Scientist: The target is a PilT domain-containing protein from Pseudanabaena sp. ABRG5-3, possibly just one domain of it: MNRHFVLDNNILVSALLVKNSAPFWVIKKVEEMGVILYSEATLLELNQVLNRKKFIKYFTVEEKQEFIVKLIESAEFN

The starting design is a 73-residue minibinder: MSRKEVRKLFLELLDIYDDFMSNGGSKEEREEIIKYFSRAMKKLKKFEIQNGSSFVFRIFKFLAFFFRELRKQ

Modelled complex:
């Protein structure tokens, strides 16, 4: 764990919505280089955004849940 | 309790939370969900104290935020 990155929730949402997009590859690169900094409040906000009607048609519940758990496993929380 | 069991418990609780917050529910349903969350958080806290797992601690902290949101309803 060499570097800490702060990523906007909009980037994280875009990465989930569109595989192989620029945001998707940014997340992959950040995970290779270091760790994403997160707080419980910002993760709660991310979960709320991902549950909005305009976004839920782009991923399964399983994909969303796996994304959230991966963030908790890999991210550093303050 | 194993790390895989912690993941499964968290995912179950997240699903329950998301459904309640999206669709609403009765006061009785909210109270039952709160009881379930409380028992799960106690189990996770006990496991975390015994094992010192950072993953379990992070799960507990995240669930504590959901618990606070549930109580506001």
């Amino acid at each position: 764990m060499n570097r800490h990155f702060v990523l906007d929730n909009n980037i994280l949402v875009s990465a989930l919505l569109v595989k192989n997009s620029a945001p998707f590859w940014v997340i992959k690169k950040v995970e290779e280089m270091g760790v994403i900094l997160y707080s419980e409040a910002t993760l709660l906000e991310l979960n709320q955004v991902l549950n909005r009607k305009k976004f839920i048609k782009y991923f399964t519940v399983e994909e969303k849940q796996e994304f959230i758990v991966k963030l908790i496993e890999s991210a550093e929380f303050n | 309790m194993s790390r895989k069991e912690v993941r499964k418990l968290f995912l179950e609780l997240l699903d329950i939370y998301d459904d309640f917050m999206s669709n609403g529910g009765s006061k009785e349903e909210r109270e039952e969900i709160i009881k379930y969350f409380s028992r799960a958080m106690k189990k996770l806290k006990k496991f975390e104290i015994q094992n010192g797992s950072s993953f379990v601690f992070r799960i507990f902290k995240f669930l504590a935020f959901f618990f606070r949101e549930l109580r506001k309803q």

How does it sit?

Colleague: All structures and binding outcomes here are computed, with none measured. The binder's first and third helices cover a hydrophobic target patch that includes Leu43, Leu44, Ile68, Val69 and Ile72, bordered by polar residues such as Glu40, Gln65 and Glu73.

Scientist: Binder Phe55, in the third helix, rests on target Ile72 and Glu73. Is the predicted effect of F55V on affinity positive, negative, or null?

Colleague: Negative. The variant cannot be placed reliably, so its contacts are unknown. Valine may be too short to cover this surface, and it also favors helices less.

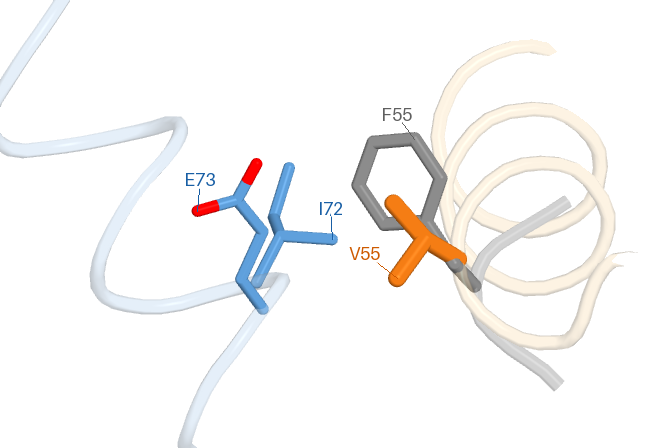
F55V beside target Ile72 and Glu73, with the old side chain gray, the new one orange and target residues blue. Each close-up shows one of several predicted models, with close polar atoms joined by dashes; the description keeps to bonds found in a majority of the models.

Scientist: Binder Leu11, in the first helix, touches target Gln65 and Val69. Could you check whether L11F gives the target a stronger partner?

Colleague: Yes, a stronger one is predicted, and it becomes the parent sequence, on which further swaps are made. Phe11 keeps both contacts and adds target Ile68, probably because the ring fills more space. The binder shifts: its Arg3 pairs with target Glu73 and its Leu14 meets target Leu44, while its Phe10 leaves Ile68 and Val69.

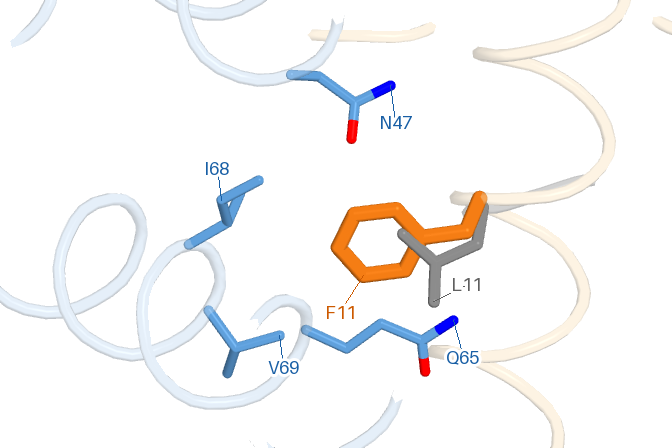
L11F with target Asn47, Gln65, Ile68 and Val69, the old binder overlaid on the new pose.

Scientist: F11Y/F55M/I59L changes that ring along with binder Phe55, now on target Val69 and Glu73, and third-helix Ile59, on target Ile72. Is binding preserved?

Colleague: No, it's predicted to fall. In a shifted pose, Tyr11 makes a backbone hydrogen bond with target Gln65 but loses Ile68. Met55 keeps only Glu73, and Leu59 stays on Ile72. Thinner hydrophobic coverage may be the cost, though no single swap can be blamed.

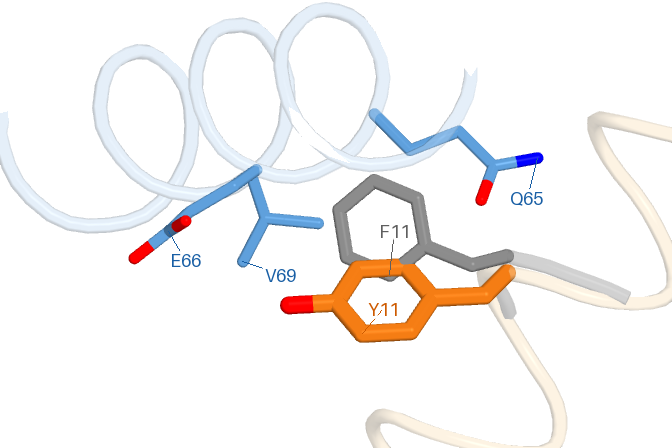
F11Y with target Gln65, Glu66 and Val69, the old binder overlaid on the new pose.

Scientist: The parent sequence has Phe11 against target Gln65, Ile68 and Val69. Is the effect of F11V positive, negative, or null?

Colleague: Negative for modelled affinity. Val11 reaches only Gln65, and the binder moves so that its Phe10 takes over Ile68 and Val69. A small branched side chain seems unable to span what phenylalanine does.

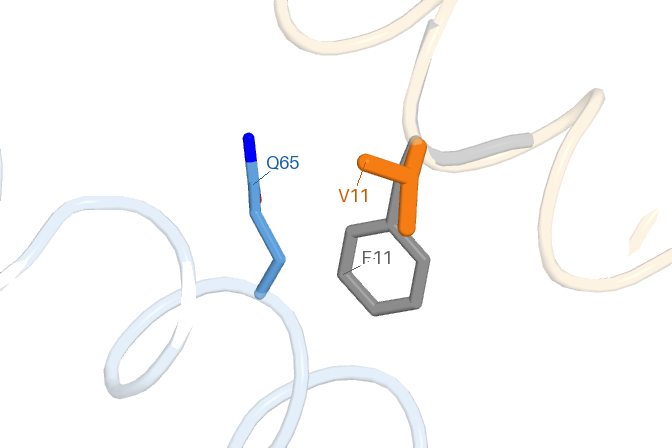
F11V with target Gln65, the old binder overlaid on the new pose.

Scientist: In the binder's first helix, Arg3 forms a salt bridge with target Glu73, Arg7 lies on Gln65 and Val69, and Phe10 touches Ile72. Does R3Q/R7I/F10W make a stronger partner than the parent sequence?

Colleague: No, a far weaker one is predicted, with no dependable docking arrangement. Removing positive charges near an acidic surface could hurt, as could tryptophan's bulk, but this variant cannot separate those possibilities.

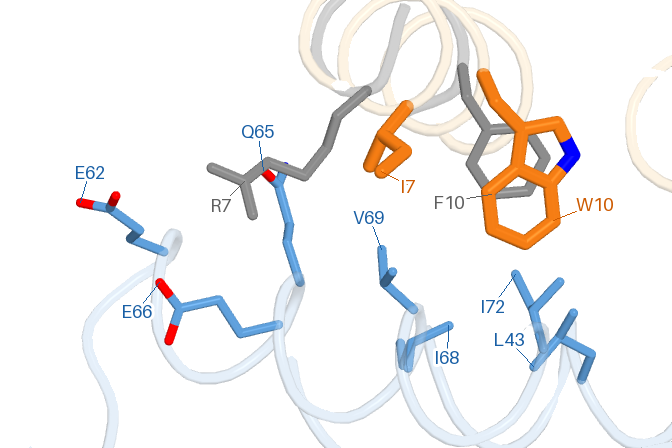
R7I and F10W with target Leu43, Glu62, Gln65, Glu66, Ile68, Val69 and Ile72.

Scientist: Binder Asp15 hydrogen-bonds to target Asn47, while its first-helix neighbor Asp18 bonds to Gln48 and touches Leu44. Third-helix Arg58 bonds to the target backbone at Ile72 and Ala75. Is binding preserved in D15H/D18L/R58F?

Colleague: No, predicted binding drops sharply, and the binder's placement becomes uncertain. Leucine and phenylalanine side chains cannot make those hydrogen bonds, which may matter, although each swap's share is unknown.

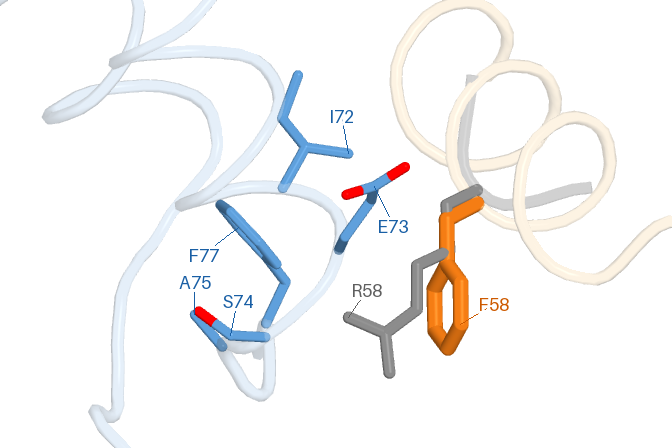
R58F with target Ile72, Glu73, Ser74, Ala75 and Phe77, the variant overlaid on the earlier pose.

Scientist: Besides making those backbone bonds, binder Arg58 leans on target Ile72 and Glu73. Is R58H alone positive, negative, or null for affinity?

Colleague: Strongly negative in the prediction, again without a trustworthy pose. A target helix ends here, and such ends expose carbonyl oxygens that welcome positive charge. Histidine, shorter and mostly neutral, probably serves them poorly.

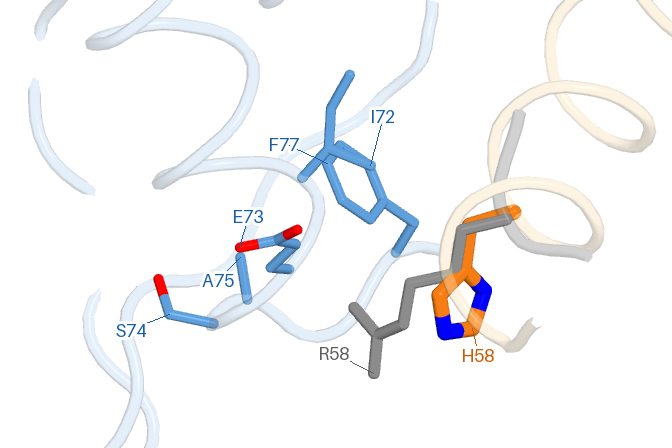
R58H with target Ile72, Glu73, Ser74, Ala75 and Phe77.

Scientist: Binder Phe62, in the third helix, sits among target Glu40, Leu43, Ile72 and Phe77. Could you check whether F62H gives a stronger partner?

Colleague: No, the predicted partner is about equivalent, so the parent sequence stays. His62 keeps Ile72 and Phe77, and trades the others for packing and a hydrogen bond with target Tyr38. That bond may offset the lost hydrophobic contact.

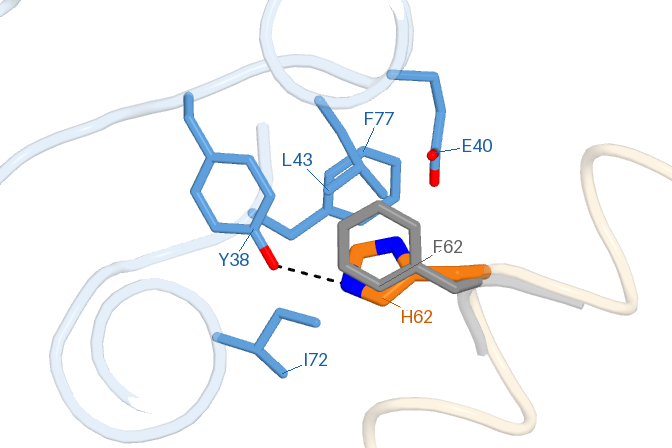
F62H with target Tyr38, Glu40, Leu43, Ile72 and Phe77.

Scientist: Binder Leu14, in the first helix, contacts target Leu44 and Asn47. Is binding preserved with L14H?

Colleague: No, it's computed to be greatly reduced. His14 hydrogen-bonds to Asn47 and touches target Ile68 but leaves Leu44. The pose shifts, and binder Phe11 loses Ile68. A polar ring here probably disrupts more packing than its hydrogen bond repays.

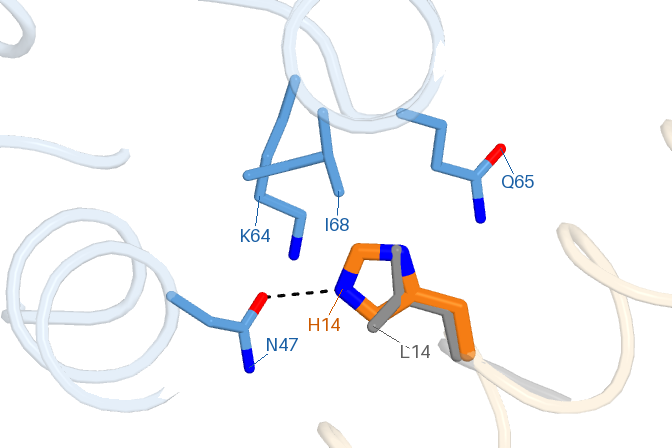
L14H with target Asn47, Lys64, Gln65 and Ile68, the old binder overlaid on the new pose.

Scientist: Returning to binder Arg58 and its bonds to the target backbone at Ile72 and Ala75, is R58A positive, negative, or null?

Colleague: Negative, with a large predicted loss of affinity. Ala58 only grazes Ile72, and the hydrogen bonds vanish. Alanine suits helices well, so the missing side-chain interactions are the likely cause.

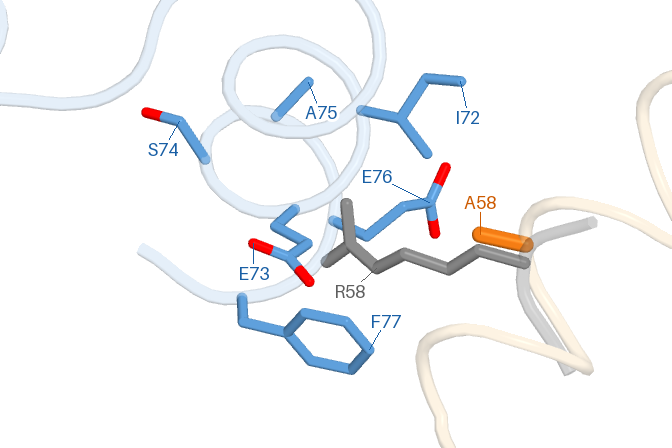
R58A with target Ile72, Glu73, Ser74, Ala75, Glu76 and Phe77.

Scientist: Does R58Q, replacing the same backbone-bonding arginine with an amide, give the target a stronger partner?

Colleague: No, a weaker one is expected. Gln58 rests on target Ile72, which binder Phe55 now also touches, but makes neither backbone bond. Glutamine can donate hydrogen bonds, so its shortcoming is probably reach, charge or both.

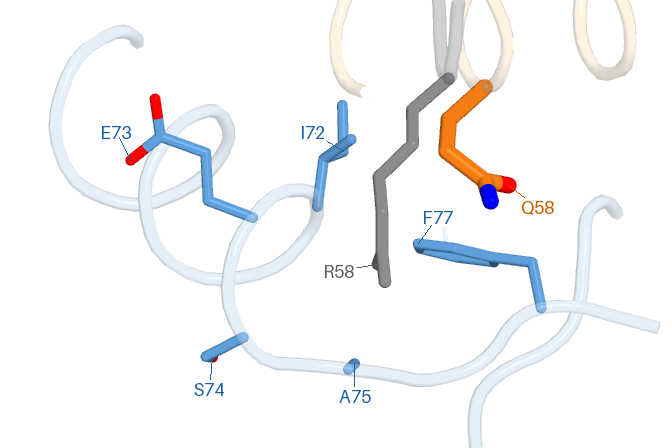
R58Q with target Ile72, Glu73, Ser74, Ala75 and Phe77.

Scientist: F55Y adds a hydroxyl to the binder ring lying on target Val69 and Glu73. Is binding preserved?

Colleague: Yes, essentially preserved in the prediction, though the swap isn't carried forward. Tyr55 touches the same residues. Taken with the valine result, this suggests that the broad ring matters and the hydroxyl adds little.

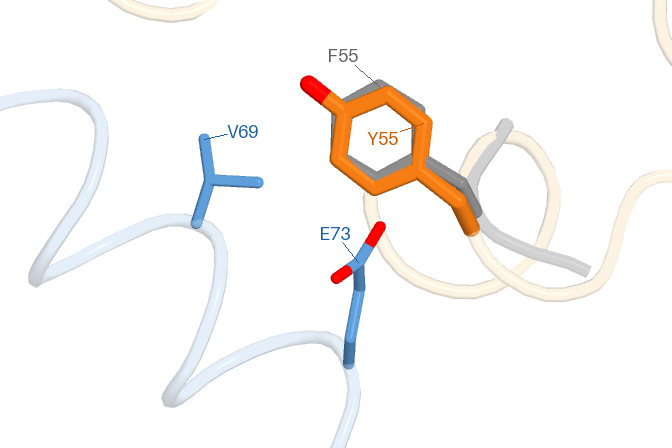
F55Y with target Val69 and Glu73.

Scientist: Binder Asp18 touches target Leu44 and bonds to Gln48. In the binder's third helix, Lys61 has no consistent partner, and Phe62 meets target Glu40, Leu43, Ile72 and Phe77. Is D18V/K61R/F62I positive, negative, or null?

Colleague: Positive for predicted affinity, and all three swaps enter the parent sequence. Val18 lies against Gln48, Arg61 still has no lasting contact, and Ile62 keeps the ring's neighbors. Binder Asp15 loses its bond to target Asn47. These contacts don't explain the gain, and no swap can be credited alone.

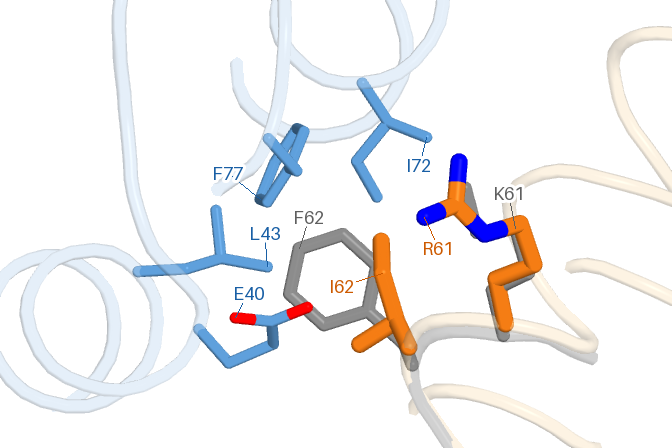
F62I and K61R with target Glu40, Leu43, Ile72 and Phe77.

Scientist: Binder Arg58 still bonds to the target backbone at Ile72 and Ala75. Could you check whether R58K makes a stronger partner than this parent sequence?

Colleague: Yes, stronger as modelled, and the swap is kept. Lys58 retains both bonds, packs against Ile72 and adds a bond to the backbone of target Glu73. It remains long and positive, and its compact tip may fit better among the carbonyls.

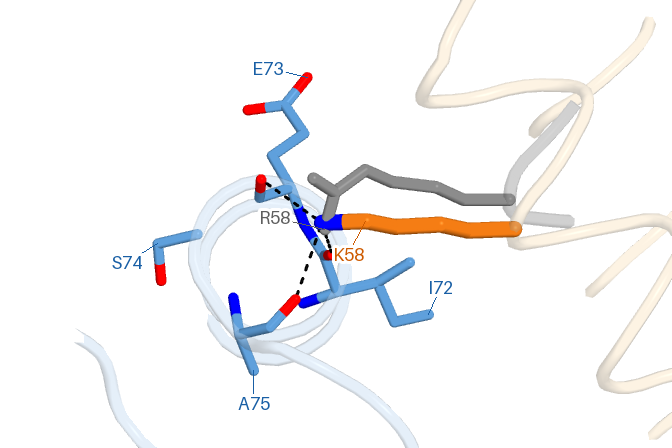
R58K with target Ile72, Glu73, Ser74 and Ala75.

Scientist: Binder Phe65, in the third helix, lies against target Glu40. Is binding preserved in the F65M variant?

Colleague: No, it's predicted to fall steeply. Met65 still touches Glu40, but binder Arg3 loses its salt bridge to target Glu73, and binder Arg7 loses target Glu62 and Gln65. The local contact doesn't explain so large a drop. Perhaps a rigid ring steadies the interface better than flexible methionine.

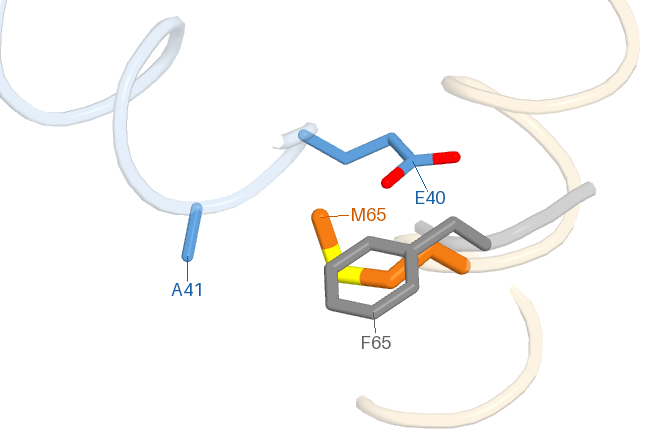
F65M with target Glu40 and Ala41.

Scientist: In the parent sequence, Arg7 lies on target Gln65 and Val69, bonds to the Glu62 backbone and forms a salt bridge with Glu66. Is R7I alone positive, negative, or null?

Colleague: Positive for computed affinity, so it is carried forward. Ile7 keeps Gln65 and Val69 without the polar links. Binder Leu14 and Val18 gain target Leu44, and binder Phe11 trades Val69 for Asn47, while some other contacts lapse. Nonpolar packing seems sufficient here, which suggests the R3Q/R7I/F10W loss came from the other swaps or the combination, though the parent sequence differed.

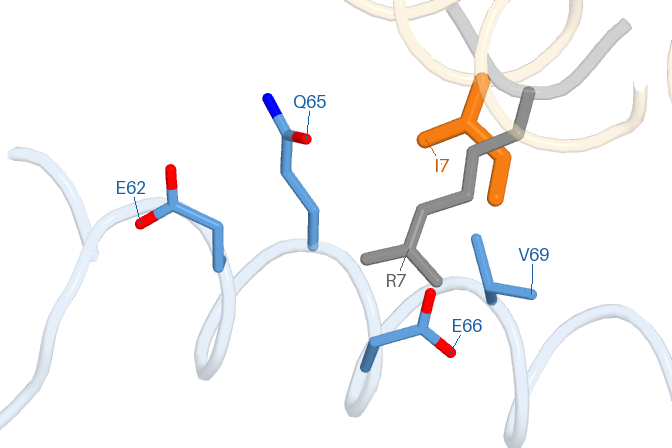
R7I with target Glu62, Gln65, Glu66 and Val69.

Scientist: Which design comes out best overall?

Colleague: The one carrying R7I/L11F/D18V/R58K/K61R/F62I, predicted to bind far better than the start, with a confidently modelled interface: MSRKEVIKLFFELLDIYVDFMSNGGSKEEREEIIKYFSRAMKKLKKFEIQNGSSFVFKIFRILAFFFRELRKQ

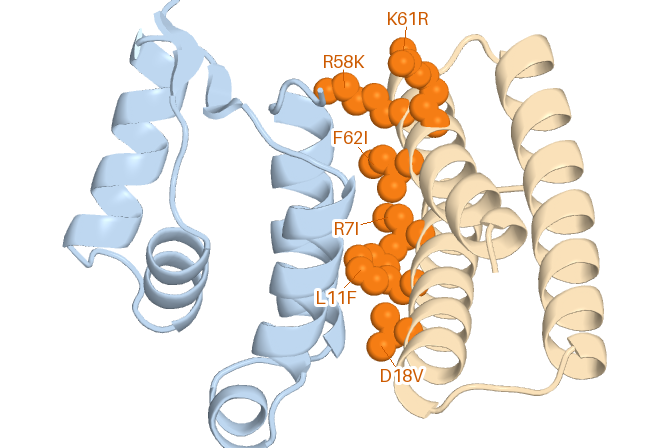
The final complex, with the target pale blue, the binder pale orange and side chains that differ from the start as orange spheres.

Scientist: What does this target want from a binder?

Colleague: The predictions favor a broad hydrophobic face with a long, positive side chain at binder position 58, bonding to the target backbone at Ile72, Glu73 and Ala75. Lysine does best there, followed by arginine, while glutamine, histidine and alanine fall short.

On the binder's first helix, they favor isoleucine at 7 against target Gln65 and Val69, phenylalanine at 11 reaching Ile68, and leucine at 14 on Leu44. On its third helix, they favor phenylalanine or tyrosine at 55 over target Val69 and Glu73, and phenylalanine at 65 beside Glu40. Binder position 62 is more forgiving, accepting histidine or, alongside other swaps, isoleucine.

They argue against shrinking binder positions 11 or 55 to valine, putting histidine at 14, or replacing the ring at 65 with methionine.